Interviewer: The site is a patch of helix, strand and loop where greasy and aromatic side chains mix with serines and glutamates. A binder has to cover the former while satisfying the latter. The target is a Pedobacter protein of the 4'-phosphopantetheinyl transferase superfamily.

Its sequence is: MAGNDLVDLKQAARDSNWQRKGYLQKICTAEEEQLILSAADPHTMLWLIWTMKEASYKVVNRLSGMRSYAPRSFVCSGLHMQGSSVRASVAFYEFSLFINAEVSTEMVHTVAVLREEELGQLQTHYLNYTPGYVSDFNQSHPGYILSKNGAGLPQVRQLPGPQILEASVSHHGRYAAIVFSAPLYAGSPQ

The starting nanobody is: QVQLQESGGGLVQAGGSLRLSCAASGRIFGGDIRGWYRQAPGKERELVATILTELLYKYADSVRGRFTIARDNAKNTVYLQMNSLNPEDTAVYYCNAYVYDDDIGDFERYWGQGTQVTVSS

The predicted pose of the binder on its target:
Amino acid sequence: MAGNDLVDLKQAARDSNWQRKGYLQKICTAEEEQLILSAADPHTMLWLIWTMKEASYKVVNRLSGMRSYAPRSFVCSGLHMQGSSVRASVAFYEFSLFINAEVSTEMVHTVAVLREEELGQLQTHYLNYTPGYVSDFNQSHPGYILSKNGAGLPQVRQLPGPQILEASVSHHGRYAAIVFSAPLYAGSPQ
Amino acid sequence: QVQLQESGGGLVQAGGSLRLSCAASGRIFGGDIRGWYRQAPGKERELVATILTELLYKYADSVRGRFTIARDNAKNTVYLQMNSLNPEDTAVYYCNAYVYDDDIGDFERYWGQGTQVTVSS
Repeated sequence: MAGNDLVDLKQAARDSNWQRKGYLQKICTAEEEQLILSAADPHTMLWLIWTMKEASYKVVNRLSGMRSYAPRSFVCSGLHMQGSSVRASVAFYEFSLFINAEVSTEMVHTVAVLREEELGQLQTHYLNYTPGYVSDFNQSHPGYILSKNGAGLPQVRQLPGPQILEASVSHHGRYAAIVFSAPLYAGSPQ
Repeated sequence: QVQLQESGGGLVQAGGSLRLSCAASGRIFGGDIRGWYRQAPGKERELVATILTELLYKYADSVRGRFTIARDNAKNTVYLQMNSLNPEDTAVYYCNAYVYDDDIGDFERYWGQGTQVTVSS
């Protein structure tokens, strides 16, 4: 089970006044706020922190049906940057989520999982966003069919077999991201 | 406000079993996080088990495989089944809830008063 969230940084810069009084305090802990305001690029750090909270919330929501979203309850820590990749953790009370993010000048894409080993089992596919992006994905990836299940949740059929993978989809501005995992025994060479 | 009441503590021999109960009263609509913590003399309070749903739960390493947390939403009650008890499980056991409060836009933490569990060797 994975959650993901994507932010187009240029779109976010046009659409958000995150520097207004009280904005950060509503979303962030004091430690997160200090991390954002002290960063070399506070705009990018804000959206990294935000996507960590959103991706983690999506995991908790899918597993619990919980609809109450309190961003301050998703506490980000342990950011370790290596090139364009970021590893981190999010605490939701006694639960922990493990984070991998990709950060560029154009976008932030963050994935959250409940078990650290699941990060190595994910496939991530980026697309330019159009209203037809599902069709675009299916045409460009002949081994996969992205669709929605009976509950309206995204899924990927892995061809040529009958295997269905749970999927997470996010899009913002110019970009879309599709994330899915294959269970090790189902997708692993034996 | 939410109030939590523990019951089911007591004295038991090593290898024995106990079942703790935590009844909640007040305004809870589900989506609350429930749990059990314990505190032995001279030690910090520590997590034993926590549950949001049957798909999202956690146990401390020291109790995994011996203890089971479960919730009964119809009775607004959370249980801790404790099997294969050993003297190191001796502690005051506290139930806990994190309940969303619309007025503050966040979760609020509630504690029970605690119930003593004593495991004799």

How do they meet?

Designer: All structures and effects here are predictions, with no binding measurements behind them. Numbering runs sequentially along each chain, without an antibody scheme. The binder's CDR2 loop lies against target L63, S64 and F95, its framework meets target E94, and CDR1 and CDR3 gather around target F92 and Y93. Each trial is compared with the best design so far.

Interviewer: Binder Y100, in CDR3, rests against target S68. If Y100F were made, would binding suffer?

Designer: No, it is predicted to hold steady. F100 keeps that contact, suggesting the hydroxyl adds little. The starting design stays.

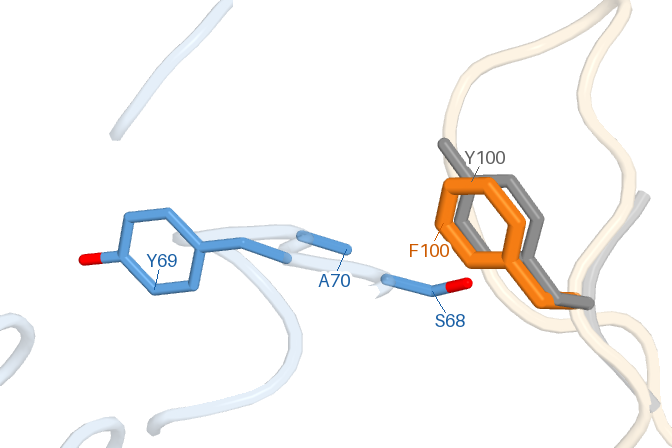
Y100F beside target S68, Y69 and A70, with the old side chain gray, the new one orange and target residues blue. Only one of the repeated predictions is pictured each time, with dashes for its possible hydrogen bonds; the text follows the consensus of the predictions, so the two can differ.

Interviewer: Binder D32, in CDR1, has no stable target contact. I'm deciding whether to order D32K. Does it bind better or worse?

Designer: Worse; predicted binding drops, so D32 stays. Lysine finds no steady partner either, and the contacts don't explain the loss.

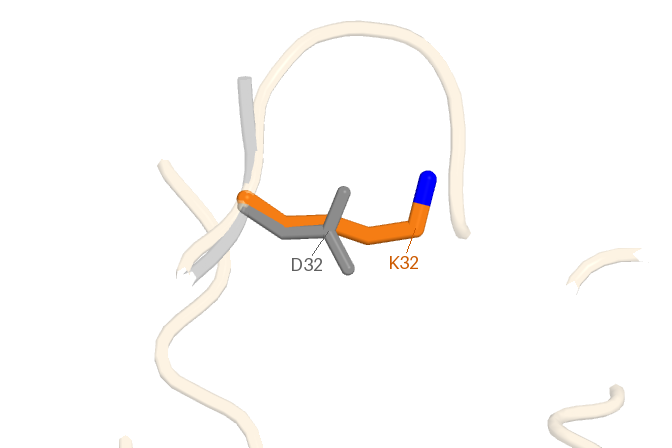
D32K, with no target residue close enough to draw.

Interviewer: Binder Y98, in CDR3, lies against target Y93. Might Y98G bind more poorly?

Designer: Yes, far poorer binding is expected. Glycine hardly reaches Y93, and although binder R109 now meets that ring, it apparently cannot replace the aromatic packing. Y98 stays.

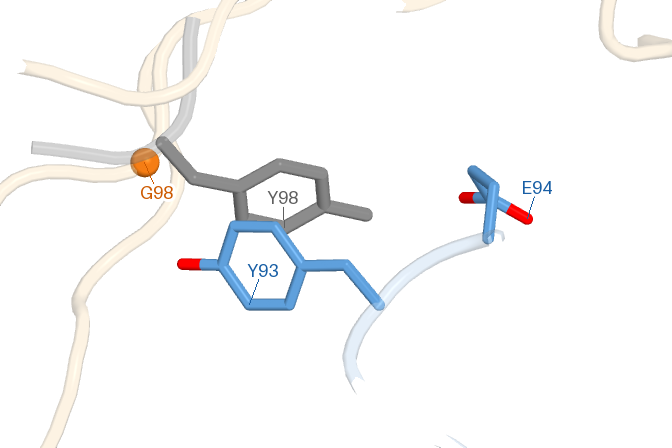
Y98G with target Y93 and E94.

Interviewer: Binder G31, in CDR1, only grazes target M66. Characterise the effect of G31I.

Designer: Favourable: predicted binding improves, and the swap is carried forward. Isoleucine also only grazes M66, so the contacts offer no clear reason. Replacing a flexible glycine may steady the loop.

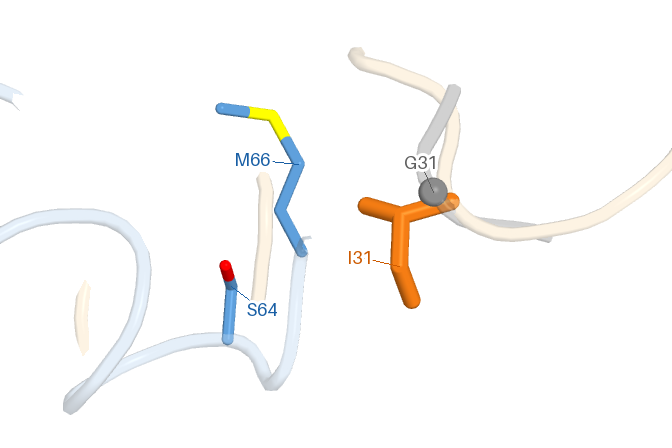
G31I with target S64 and M66.

Interviewer: Binder L55, in CDR2, sits against target L63. Does L55R lose affinity?

Designer: No, it gains predicted affinity and joins the best design so far. Arginine keeps the L63 contact and forms a salt bridge with target E166, while binder L56 settles against target V60. The long side chain probably does two jobs, packing with its stem and pairing charges with its tip.

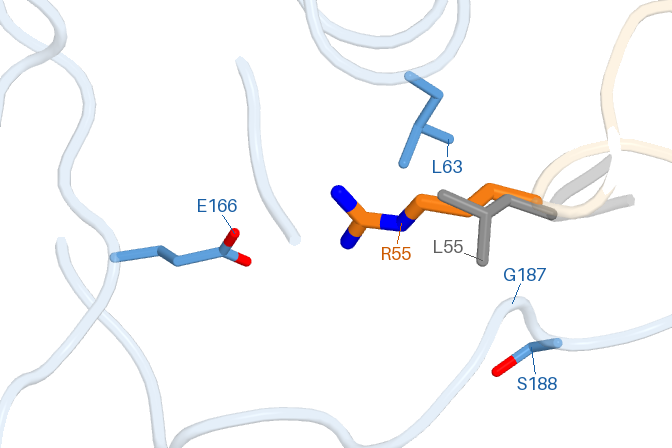
L55R with target L63, E166, G187 and S188.

Interviewer: Binder T53, in CDR2, hydrogen-bonds to the backbone of target L63 and touches target S64. Would binding suffer with T53L?

Designer: Yes, it is predicted to suffer greatly. Leucine lies along target S64, G65 and M66 but cannot make the hydrogen bond, and binder L56 loses target L114. A larger, nonpolar residue may shift the loop off its seat. T53 stays.

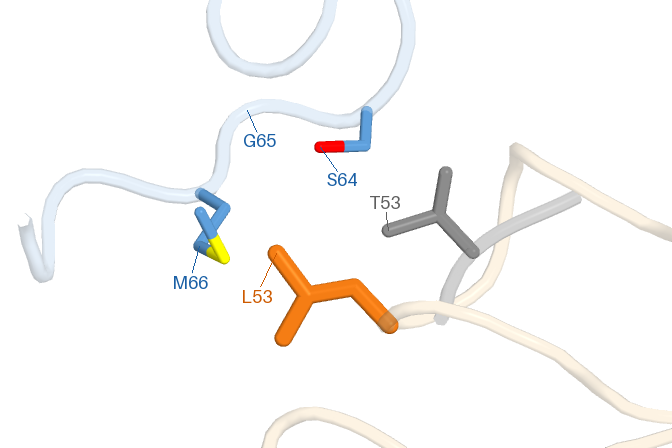
T53L with target S64, G65 and M66, the old binder laid onto the new pose.

Interviewer: Binder R55 touches target L63 and pairs with target E166. If I order R55F, should I expect better or worse binding?

Designer: Worse; computed binding drops, so R55 stays. Phenylalanine forfeits the salt bridge and scarcely meets L63, which supports the idea that charge and flexible reach suit this spot.

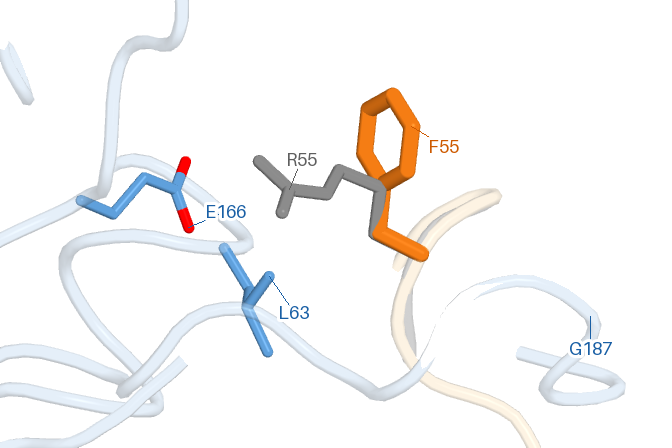
R55F with target L63, E166 and G187.

Interviewer: In the best design so far, binder I31 now rests on target M66. Might I31L bind more poorly?

Designer: No; binding should be similar, and I31 is retained. Leucine only brushes target S64 and M66. Having an aliphatic side chain here may matter more than its exact fit.

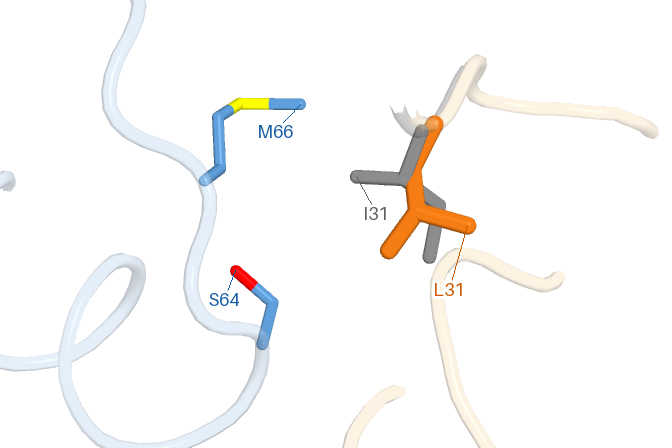
I31L with target S64 and M66.

Interviewer: Binder T53 still touches target S64 and bonds to the target's L63 backbone. How would you characterise T53Y?

Designer: Very unfavourable: predicted binding falls sharply, so T53 stays. Tyrosine contacts target S64 and G65, the hydrogen bond goes, and binder L56 loses target V60. As with leucine, the extra bulk probably fits poorly so near the target's backbone.

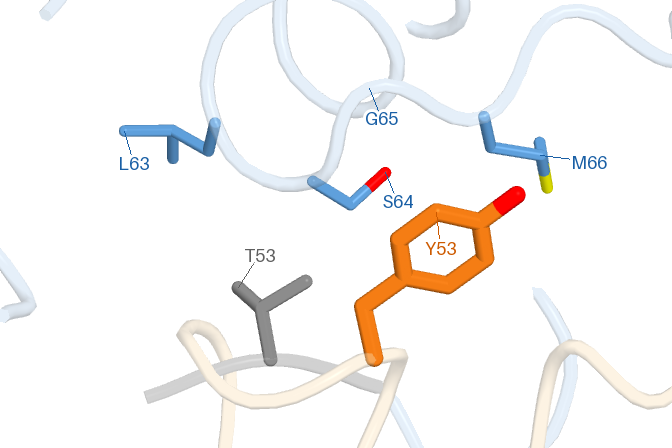
T53Y with target L63, S64, G65 and M66.

Interviewer: Binder Y57, in CDR2, just skims target F95. Does Y57V lose affinity?

Designer: No, predicted affinity is about the same, and Y57 is kept. Valine skims F95 too. However, binder T53 loses its hydrogen bond and binder L56 its contact with target V60. That suggests the missing bond alone doesn't account for the large losses at position 53.

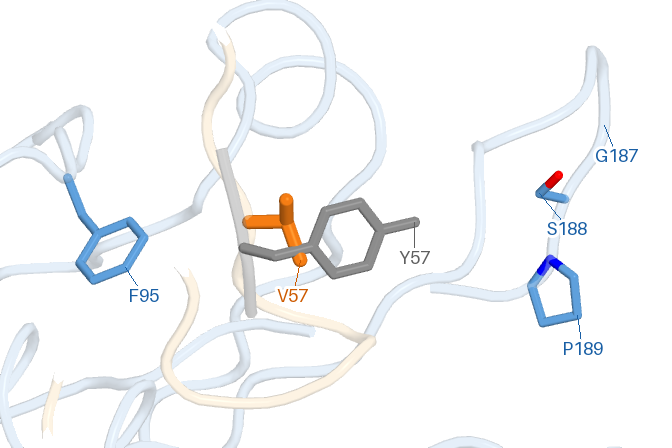
Y57V with target F95, G187, S188 and P189.

Interviewer: Binder Y100 leans on target S68. If Y100V were made, would binding suffer?

Designer: Yes, severely, according to the prediction, so Y100 stays. Valine loses S68 and makes only glancing contact with target Y93. Since phenylalanine is tolerated, the reach and flat face of a ring seem to be what count.

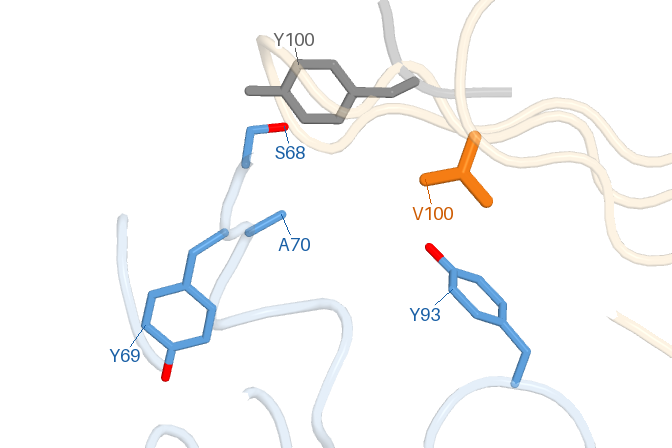
Y100V with target S68, Y69, A70 and Y93.

Interviewer: Binder Y59, in CDR2, has no lasting target contact. I'm considering ordering Y59E. Better or worse?

Designer: Neither; modelled binding is about the same, and Y59 remains. Glutamate has no steady contact either, so the target probably senses little of the change.

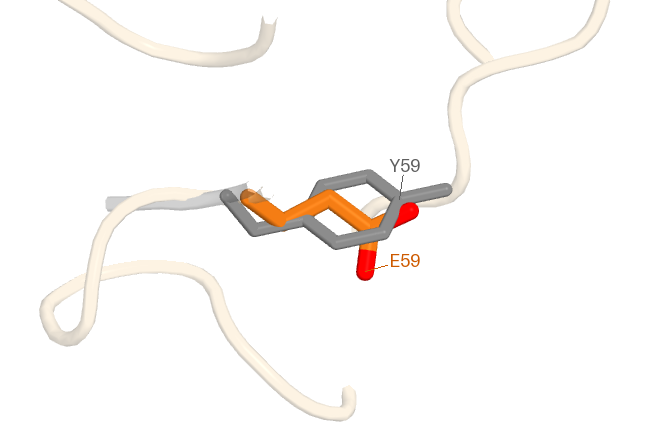
Y59E, with no target residue near enough to show.

Interviewer: Binder L52, in CDR2, nestles against target S64 and F95. Might L52N bind more poorly?

Designer: Yes, much poorer binding is expected, and the swap is dropped. Asparagine keeps F95 but loses S64. Its amide likely pays a price for shedding water beside a hydrophobic ring without gaining a hydrogen bond to the target.

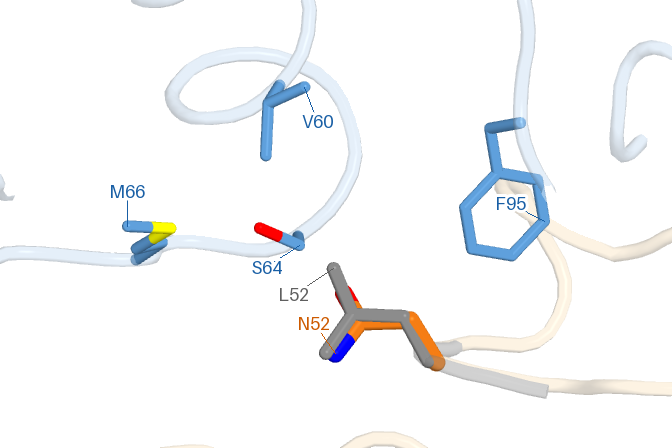
L52N with target V60, S64, M66 and F95.

Interviewer: Take the same binder L52, against target S64 and F95, and characterise L52V.

Designer: Favourable: computed binding improves, and V52 enters the best design so far. Valine keeps both contacts. Elsewhere, binder I31 gains target G65, binder I33 gains target M66, and binder L56 gains target L63. A smaller residue that is still hydrophobic may let both loops sit closer.

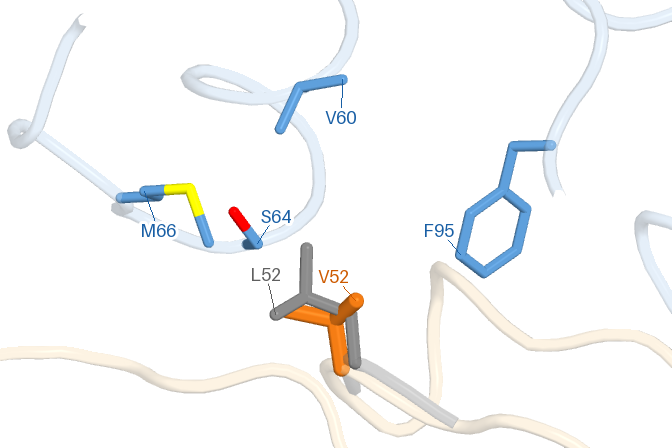
L52V with target V60, S64, M66 and F95.

Interviewer: With V52 in place, binder Y100 still meets target S68. Does Y100F lose affinity in this setting?

Designer: No, predicted affinity is preserved, and Y100 stays. Phenylalanine again holds the S68 contact, which points once more to the ring as the useful part.

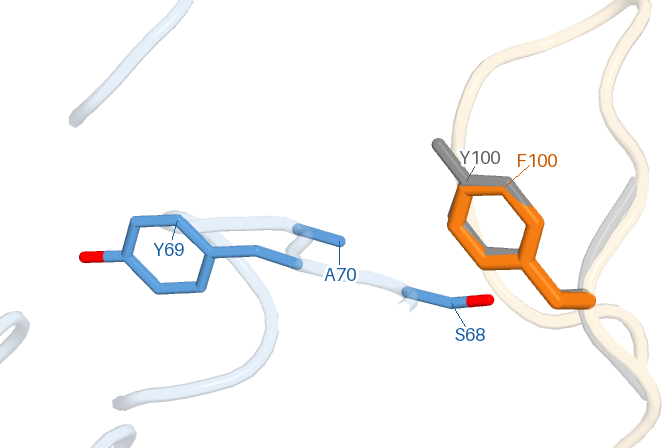
Y100F with target S68, Y69 and A70.

Interviewer: Binder Y98 lies against target Y93. Would binding suffer with Y98K?

Designer: Yes, a large loss is predicted, so Y98 stays. The variant cannot be placed reliably on the target, leaving its contacts unknown. Taken with the glycine result, this suggests that a flexible, charged chain is no substitute for the ring.

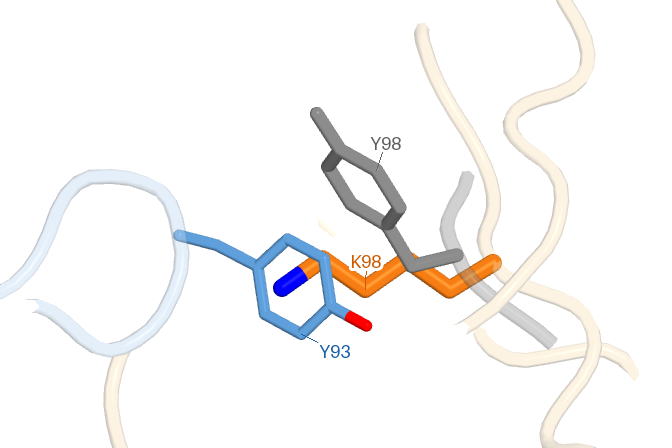
Y98K with target Y93, the variant laid onto the earlier design's pose.

Interviewer: Binder D32 still lacks a steady target partner. If I order D32K on the current design, is binding better or worse?

Designer: Worse; predicted binding drops, and D32 stays. Lysine now touches target M66, and binder R109 forms a salt bridge with target E94. But binder I31 loses target G65 and M66, and binder I33 loses M66 too. Since the swap also hurts when lysine has no steady contact, aspartate may help shape CDR1, or a positive charge may be unwelcome here.

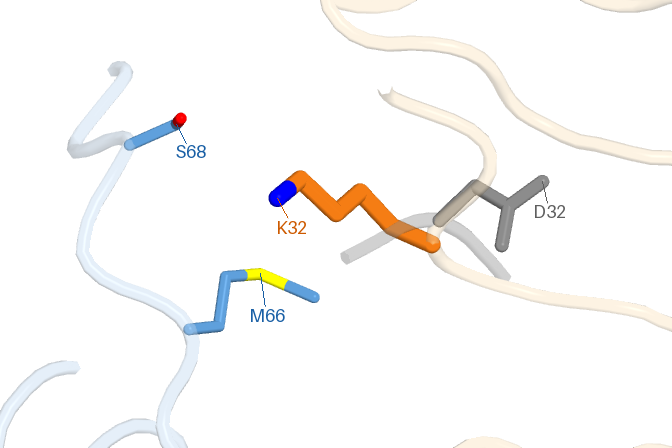
D32K with target M66 and S68.

Interviewer: Which design comes out best overall?

Designer: The one carrying G31I, L52V and L55R. It is predicted to bind far better than the start, with a confidently modelled interface.

Its sequence is: QVQLQESGGGLVQAGGSLRLSCAASGRIFGIDIRGWYRQAPGKERELVATIVTERLYKYADSVRGRFTIARDNAKNTVYLQMNSLNPEDTAVYYCNAYVYDDDIGDFERYWGQGTQVTVSS

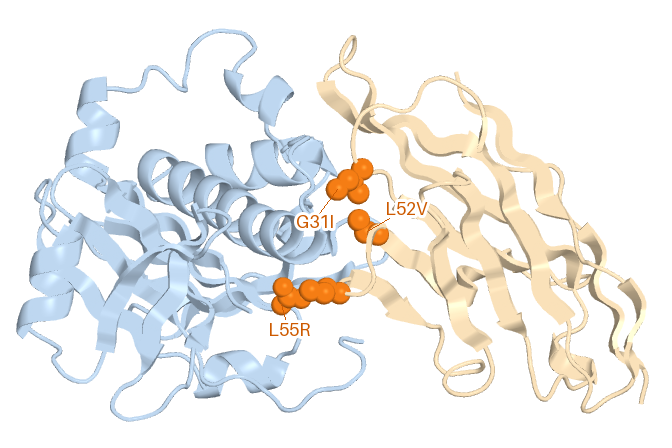
The whole final complex, with the target pale blue, the binder pale orange and the side chains changed by G31I, L52V and L55R as orange spheres.

Interviewer: What does this target want from a binder?

Designer: The predictions favour a close-fitting CDR2. That means a compact hydrophobic residue at binder 52 against target S64 and F95, a small threonine at 53 beside the target's L63 backbone, and arginine at 55 reaching target E166. In CDR3 they favour rings, with tyrosine at 98 against target Y93 and either tyrosine or phenylalanine at 100 against target S68. In CDR1 they favour isoleucine or leucine at 31, near target M66, and keeping aspartate at 32.

The modelled interface also rests on positions these trials leave untested. Binder I33 and F107 cover target M66 and Y93, binder L56 meets target V60, L63, F95 and L114, and binder Y37 and K58 hydrogen-bond to target E94.

Binder positions 57 and 59 each tolerate the one swap tried. The predictions argue against bulk at 53, asparagine at 52, phenylalanine at 55, lysine at 32, and removing the ring at 98 or 100.